The starting design is an 81-residue minibinder of strands and helices, and modelling finds no reliable position for it on its target, human BTB/POZ domain-containing protein 19 (BTBD19). Every structure and outcome described here is a computed prediction, with no experiment behind it.

Target sequence: MEPLGLVVHGKAEPFSAALRSLVNNPRYSDVCFVVGQERQEVFAHRCLLACRCNFFQRLLGTEPGPGVPSPVVLSTVPTEAFLAVLEFLYTNSVKLYRHSVLEVLTAAVEYGLEELRELCLQFVVKVLDVDLVCEALQVAVTFGLGQLQERCVAFIEAHSQEALRTRGFLELSAAALLPLLRSDKLCVDEAELVRAARSWARVGAAVLERPVAEVAAPVVKELRLALLAPAELSALEEQNRQEPLIPVEQIVEAWKCHALRRGDEARGAPCRRRRGTLPREHHRFLDLSFK

Starting binder: SKTVIIRIYAWRHSPEEIIRKAWEEAREYAEEGYEVFIIIYGGTEEELRRILEALKELLEKAGLKVRVEVEDGYIWIIARE

Predicted structure:
Amino acid sequence: MEPLGLVVHGKAEPFSAALRSLVNNPRYSDVCFVVGQERQEVFAHRCLLACRCNFFQRLLGTEPGPGVPSPVVLSTVPTEAFLAVLEFLYTNSVKLYRHSVLEVLTAAVEYGLEELRELCLQFVVKVLDVDLVCEALQVAVTFGLGQLQERCVAFIEAHSQEALRTRGFLELSAAALLPLLRSDKLCVDEAELVRAARSWARVGAAVLERPVAEVAAPVVKELRLALLAPAELSALEEQNRQEPLIPVEQIVEAWKCHALRRGDEARGAPCRRRRGTLPREHHRFLDLSFK
Amino acid sequence: SKTVIIRIYAWRHSPEEIIRKAWEEAREYAEEGYEVFIIIYGGTEEELRRILEALKELLEKAGLKVRVEVEDGYIWIIARE
Repeated sequence: MEPLGLVVHGKAEPFSAALRSLVNNPRYSDVCFVVGQERQEVFAHRCLLACRCNFFQRLLGTEPGPGVPSPVVLSTVPTEAFLAVLEFLYTNSVKLYRHSVLEVLTAAVEYGLEELRELCLQFVVKVLDVDLVCEALQVAVTFGLGQLQERCVAFIEAHSQEALRTRGFLELSAAALLPLLRSDKLCVDEAELVRAARSWARVGAAVLERPVAEVAAPVVKELRLALLAPAELSALEEQNRQEPLIPVEQIVEAWKCHALRRGDEARGAPCRRRRGTLPREHHRFLDLSFK
Repeated sequence: SKTVIIRIYAWRHSPEEIIRKAWEEAREYAEEGYEVFIIIYGGTEEELRRILEALKELLEKAGLKVRVEVEDGYIWIIARE
């Protein structure tokens, strides 16, 4: 007869609490990280990191030398986010906060922590608001997080006016801005969207030290200039002479649409009014419902 | 051994800025005896190739041994003496 045995379990909370006590604890530590702009020291334990995370297994695969732990500099990750990652690795749990969750998510992606990534994604969706959504969209586009990207775009479509006025909007990459400009559901008048795009390009130009027109080049084709009133299009031409944003050829095509009364469906999305915006008098000549 | 990880988000910088910033910081740490890891996120495949070639050339001219690893969505550049 085979021996009988039973699997028995201790209480989870005292076990987790014991491991949590080792987070950033020099006791028994064999690696020290120097983290963030403040260069804050964070003590850790190689065995826990390597067994829980392939990224750290590769990074720390060399056996430590005798004596004092060698420093590992993590120059750009915030200390709070790094400590959250350590807590998750040590205890399989972590408290997430709105102010830090995008940095924790970024670290989870970078370190290949798929479960932590999914937990962070669920939390981001729950705490999404107008002031967070553009930064979340940028993270989603950067790391190919399609589900988060869809949720961010949908949120912005529902709060378009407010979202376009945020600092987060001005800091979007061209790649993150493109899904917004392509959306028929973006509830913003096209004249206002052109102004938002110019503001965005000015910030990018200052940061990148490049001309406004060069920064805007990847996205300007998504602006639907035929929807501008003739007076608005004329004002855009004047602004474009002083601060080039949009290629003159694109402005010319918009004038051709007005002059030839050709807003038919053959021109596709660039002439189509965004949903939720009110029709304007000049749209009559661009009416895509001609039969 | 000492290790530094330098993270760069490609959408916030021109390719020339990335090359310059990463080179200056990597050289500084390498002179102090660090093994340097540079991680670059985002950017087009062509932009990343340009950056990799330039950084590898600069780091190798400085006498560093360079290894490049390409991952899904990011690139590692590892430089050591």

## Variant 1: Four strand positions

The binder receives p.Thr3Ile and p.Ile5Trp in strand 1, p.Ile39Tyr in strand 2 and p.Ile78Glu in strand 4. Without a dependable starting pose, the old residues have no assignable contacts. In the model, these mutations appear to boost binding, and the variant becomes the incumbent, the design to beat.

Strand 1 now forms backbone hydrogen bonds with target Val73 and Ser75. Binder Ile3 rests on target Leu59, and binder Trp5 on target Phe55 and Leu74, while the other two new residues make no lasting contact. Strand pairing backed by hydrophobic packing plausibly anchors the binder, though no single mutation can be credited.

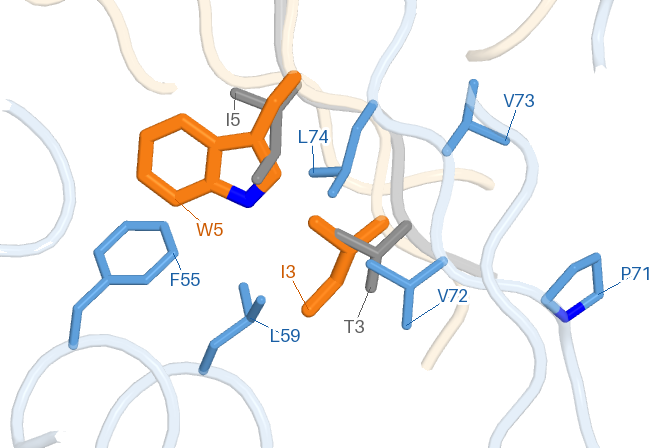
Binder p.Ile5Trp and p.Thr3Ile near target Phe55, Leu59 and Pro71 to Leu74, with old side chains gray, new ones orange and target residues blue. Dashes in these pictures mark polar contacts in a single prediction; the text goes by what most predictions agree on, which may be fewer bonds.

## Variant 2: Positions 5, 39 and 74

This variant combines p.Trp5Phe, p.Tyr39Trp and, in strand 4, p.Tyr74Thr. Of the old residues, only Trp5 engages the target, packing against its Phe55 and Leu74. This binder is predicted to bind more strongly than the incumbent and replaces it.

Binder Phe5 keeps those partners and adds target Leu59, while binder Trp39 reaches target Phe55 and Glu110. The threonine stays out of contact. Fuller packing around target Phe55 is a likely explanation.

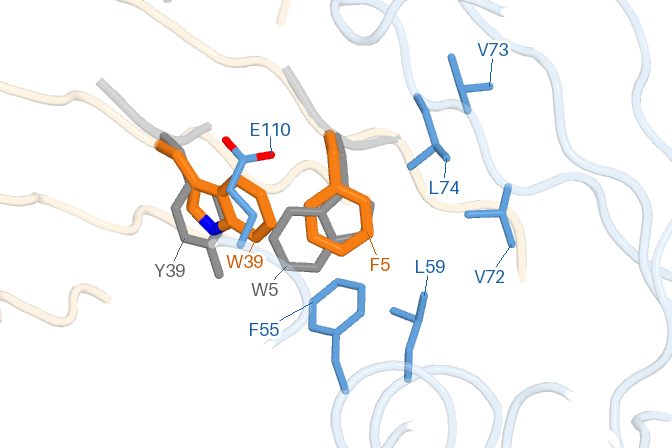
Binder p.Trp5Phe and p.Tyr39Trp beside target Phe55, Leu59, Leu74 and Glu110.

## Variant 3: Position 5

The mutation p.Phe5Trp restores the larger ring where phenylalanine meets target Phe55, Leu59 and Leu74. The computed binding verdict is unfavorable, so phenylalanine stays.

Tryptophan touches the same residues, but among shifts elsewhere, binder Tyr29 loses its hydrogen bond to target Arg39. The extra bulk may disturb how the binder sits.

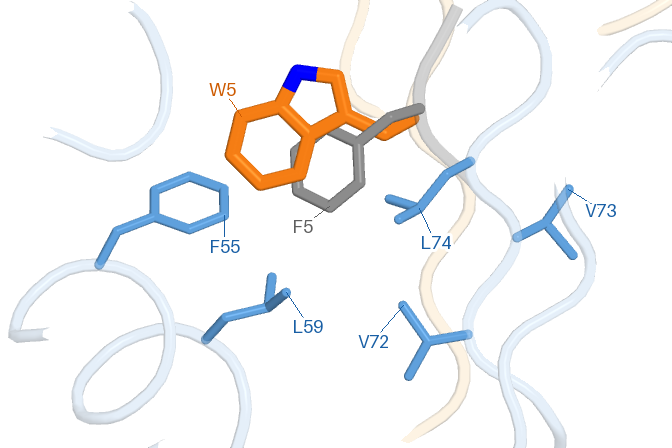
Binder p.Phe5Trp among target Phe55, Leu59 and Leu74.

## Variant 4: Position 37

In strand 2, p.Phe37Trp replaces a residue with no persistent target contact. With this mutation, predicted affinity will probably stay put, and the incumbent is retained.

Tryptophan also finds no partner, so its larger surface presumably goes unused.

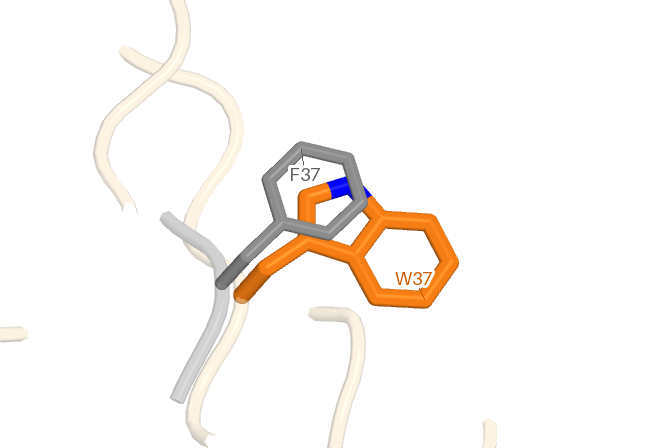
Binder p.Phe37Trp, with no target residue near enough to draw.

## Variant 5: Positions 2, 20 and 45

Here p.Lys2Thr accompanies p.Arg20Ala in helix 1 and p.Glu45Pro in helix 2. Binder Lys2, in the opening loop, grazes target Ser70 and Pro71, while neither helical residue engages the target. The modelled complex is likely no tighter or looser than the incumbent's, and the mutations are set aside.

Binder Thr2 settles against target Pro71, and the alanine and proline find no partners. Hydrogen bonds are both gained and lost elsewhere, perhaps cancelling out.

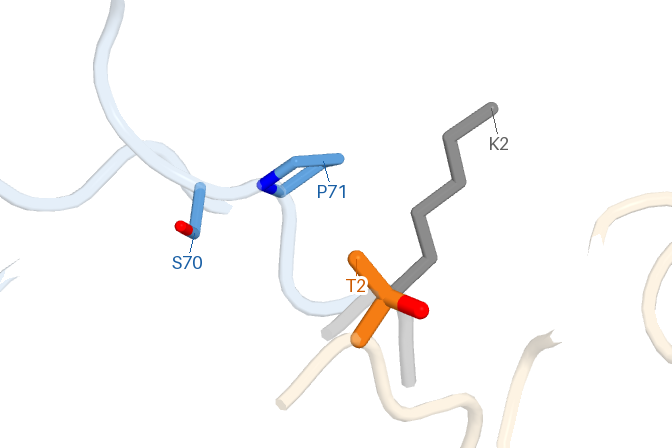
Binder p.Lys2Thr next to target Ser70 and Pro71.

## Variant 6: Positions 3 and 17

The mutations are p.Ile3Leu and p.Glu17Arg. Binder Ile3 contacts target Leu59 and pairs with target Val73, whereas binder Glu17, in helix 1, has no steady partner. In silico, the pair should raise affinity, and both are carried forward.

Binder Leu3 adds packing against target Val72 and a backbone hydrogen bond with target Pro71. Binder Arg17 forms a salt bridge with target Glu209. Better hydrophobic fit, complementary charge or both could be responsible.

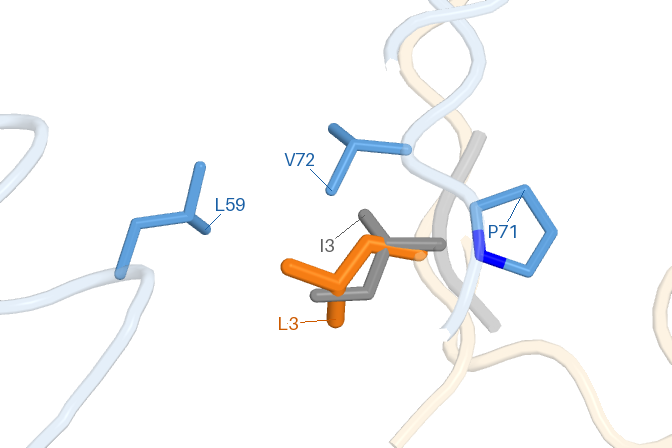
Binder p.Ile3Leu against target Leu59, Pro71 and Val72.

## Variant 7: Position 3

With p.Leu3Phe, a ring replaces the leucine lying against target Leu59 and Val72. The mutation appears neutral for predicted binding, and leucine is kept.

Phenylalanine preserves those contacts and reaches target Glu63. However, binder Tyr41 stops packing against target Glu110, and binder Glu47 loses its salt bridge to target Arg210. Local gains may be offset by these distant losses.

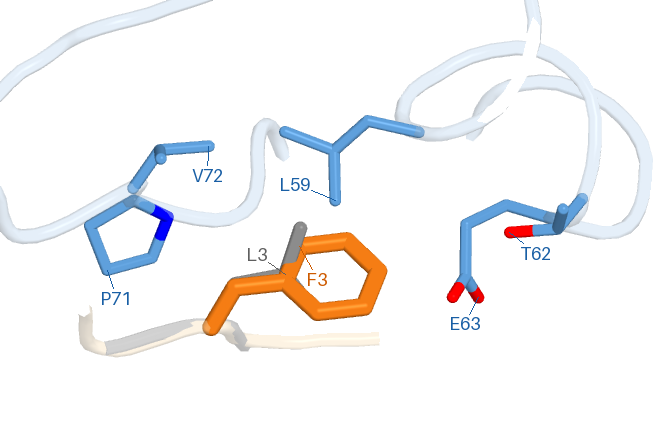
Binder p.Leu3Phe with target Leu59, Glu63 and Val72.

## Variant 8: Position 7

In strand 1, p.Arg7Asn replaces an arginine that contacts target Thr76 and forms salt bridges with target Glu103 and Glu110. By prediction, this binder probably binds more weakly than the incumbent, which stands.

Asparagine still touches target Thr76 and hydrogen-bonds to target Glu110, but the salt bridges disappear. A short, neutral amide seems a poorer match for this acidic patch than a long, positively charged side chain.

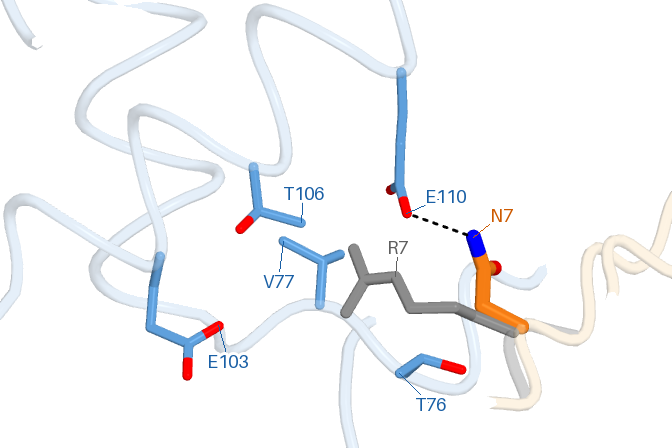
Binder p.Arg7Asn facing target Thr76, Glu103 and Glu110.

## Variant 9: Positions 21, 37 and 71

This variant carries p.Lys21Tyr in helix 1, p.Phe37Trp in strand 2 and p.Glu71Lys in strand 3, all at sites without stable target contacts. The predicted binding verdict is neutral, and none is adopted.

The new residues also stay off the interface, which probably explains why such different chemistry matters so little.

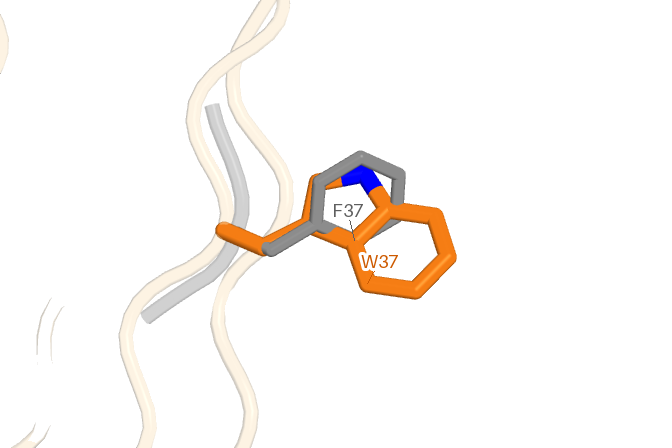
Binder p.Phe37Trp, with no target residue within drawing range.

## Variant 10: Position 76

The mutation p.Trp76Tyr shrinks a strand 4 residue that has no lasting contact with the target. With this change, modelled affinity will probably increase, and the variant becomes the incumbent.

Tyrosine makes no steady contact either, although binder Ser14 now packs against and hydrogen-bonds to target Glu209. The effect may be indirect, and the contacts do not show how it arises.

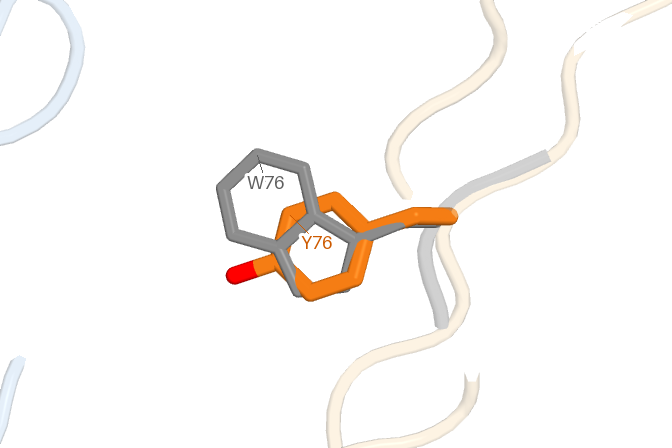
Binder p.Trp76Tyr, with no target residue close enough to appear.

## Variant 11: Position 10

In a binder loop, p.Ala10Ile enlarges an alanine that only brushes target Leu208. The computed complex is likely looser than the incumbent's, so alanine remains.

Isoleucine gains no firmer hold on that leucine. The contacts leave the decline unexplained, though a bulky, beta-branched residue might strain the loop.

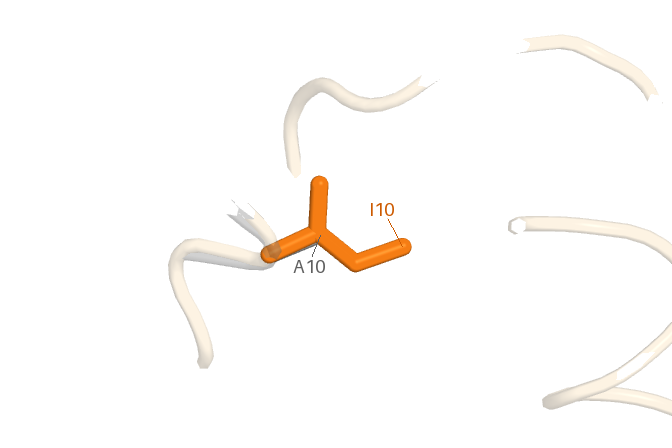
Binder p.Ala10Ile, with no target residue near enough to include.

## Variant 12: Position 2

Now p.Lys2Thr is tested alone, in an incumbent whose lysine rests on target Pro71. In silico, it should lower affinity slightly, and it is not kept.

Threonine still meets target Pro71, but that proline loses its backbone hydrogen bond with binder Leu3 and its packing with binder Tyr34. The end of the strand pairing may loosen. Variant 5 showed no such cost, but had a different background and companion mutations.

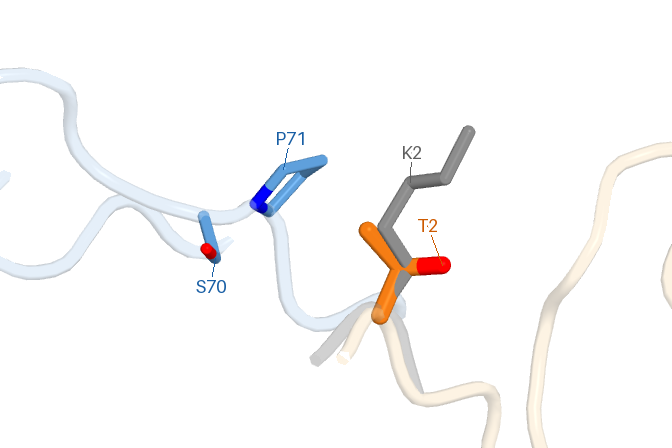
Binder p.Lys2Thr alongside target Ser70 and Pro71.

## Variant 13: Positions 2 and 3

Here p.Lys2Thr joins p.Leu3Ile. The lysine touches target Pro71, and the leucine target Leu59 and Val72. In the model, the pair appears to compromise binding, and the incumbent holds.

Both new residues retain their predecessors' contacts, but binder Arg7 loses a hydrogen bond to the backbone of target Thr76. The decline is clearer than with p.Lys2Thr alone, suggesting that leucine's shape suits position 3 better than isoleucine's, in agreement with variant 6.

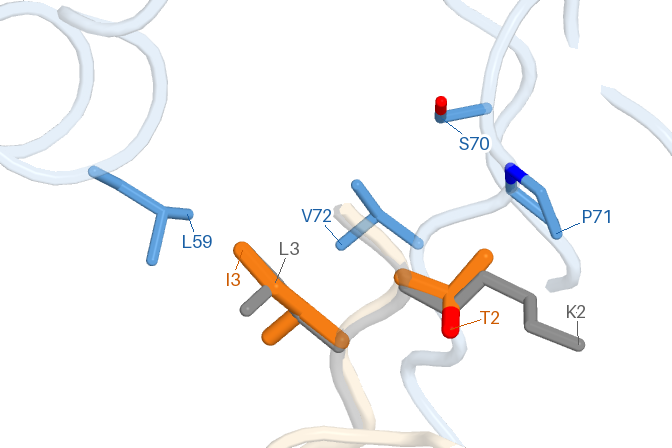
Binder p.Leu3Ile and p.Lys2Thr near target Leu59, Ser70, Pro71 and Val72.

## Variant 14: Positions 9, 25 and 67

The mutations are p.Tyr9Trp in strand 1, p.Glu25Met in helix 1 and p.Arg67Glu in strand 3. The tyrosine skims target Thr106, the glutamate skims target Ser75, and the arginine has no steady partner. This binder is expected to bind about as strongly as the incumbent, which is retained.

Binder Trp9 lies against target Thr106 and Phe143, while the other two sites gain nothing. Binder Trp11 loses its packing with target Thr142, so one contact may simply be traded for another.

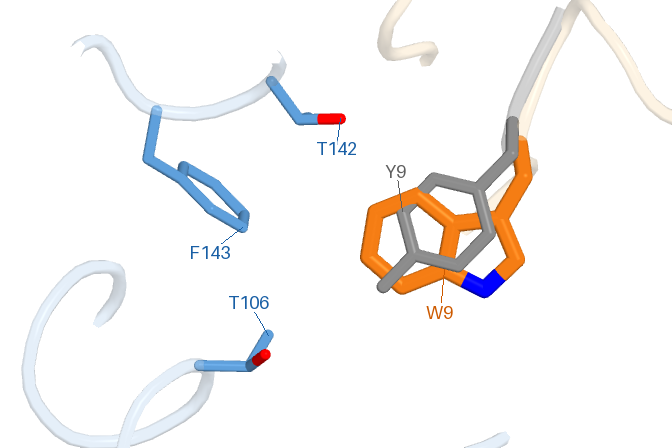
Binder p.Tyr9Trp beside target Thr106, Thr142 and Phe143.

## The resulting design

The best design is variant 10, which has a confidently modelled interface and is predicted to bind far better than the start. It carries p.Thr3Leu, p.Ile5Phe, p.Glu17Arg, p.Ile39Trp, p.Tyr74Thr, p.Trp76Tyr and p.Ile78Glu.

Final binder: SKLVFIRIYAWRHSPERIIRKAWEEAREYAEEGYEVFIWIYGGTEEELRRILEALKELLEKAGLKVRVEVEDGTIYIEARE

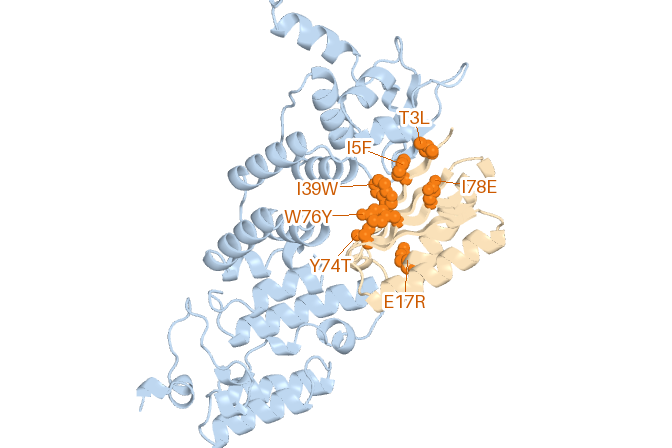
The whole final complex, with the target pale blue, the binder pale orange and side chains that differ from the start as orange spheres.

The predictions favor a binder whose first strand pairs with target Pro71 to Ser75 and lays hydrophobic side chains over target Phe55, Leu59, Val72 and Leu74. Binder position 3 suits leucine or phenylalanine, and position 5 suits phenylalanine. Binder Trp39 and Tyr41 extend this aromatic surface toward target Glu110 and Phe143. Binder Tyr29 and Tyr34 cover target Val73, and binder Trp11 rests against target Gln138 and Thr142.

Around this core, the predictions favor complementary polar residues: probably arginine at binder position 7 for target Glu103 and Glu110, with binder Ser14 meeting target Glu209 and binder Glu47 meeting target Arg210. Binder Arg17 is less certain, since it is never tested alone and its salt bridge is not among the final contacts. Away from the interface, binder position 76 does better with tyrosine than tryptophan.

The modelled outcomes argue against tryptophan at binder position 5, isoleucine at 10 and probably at 3, and, mildly, threonine at 2. They give no reason to add bulk that misses the target or merely exchanges one contact for another.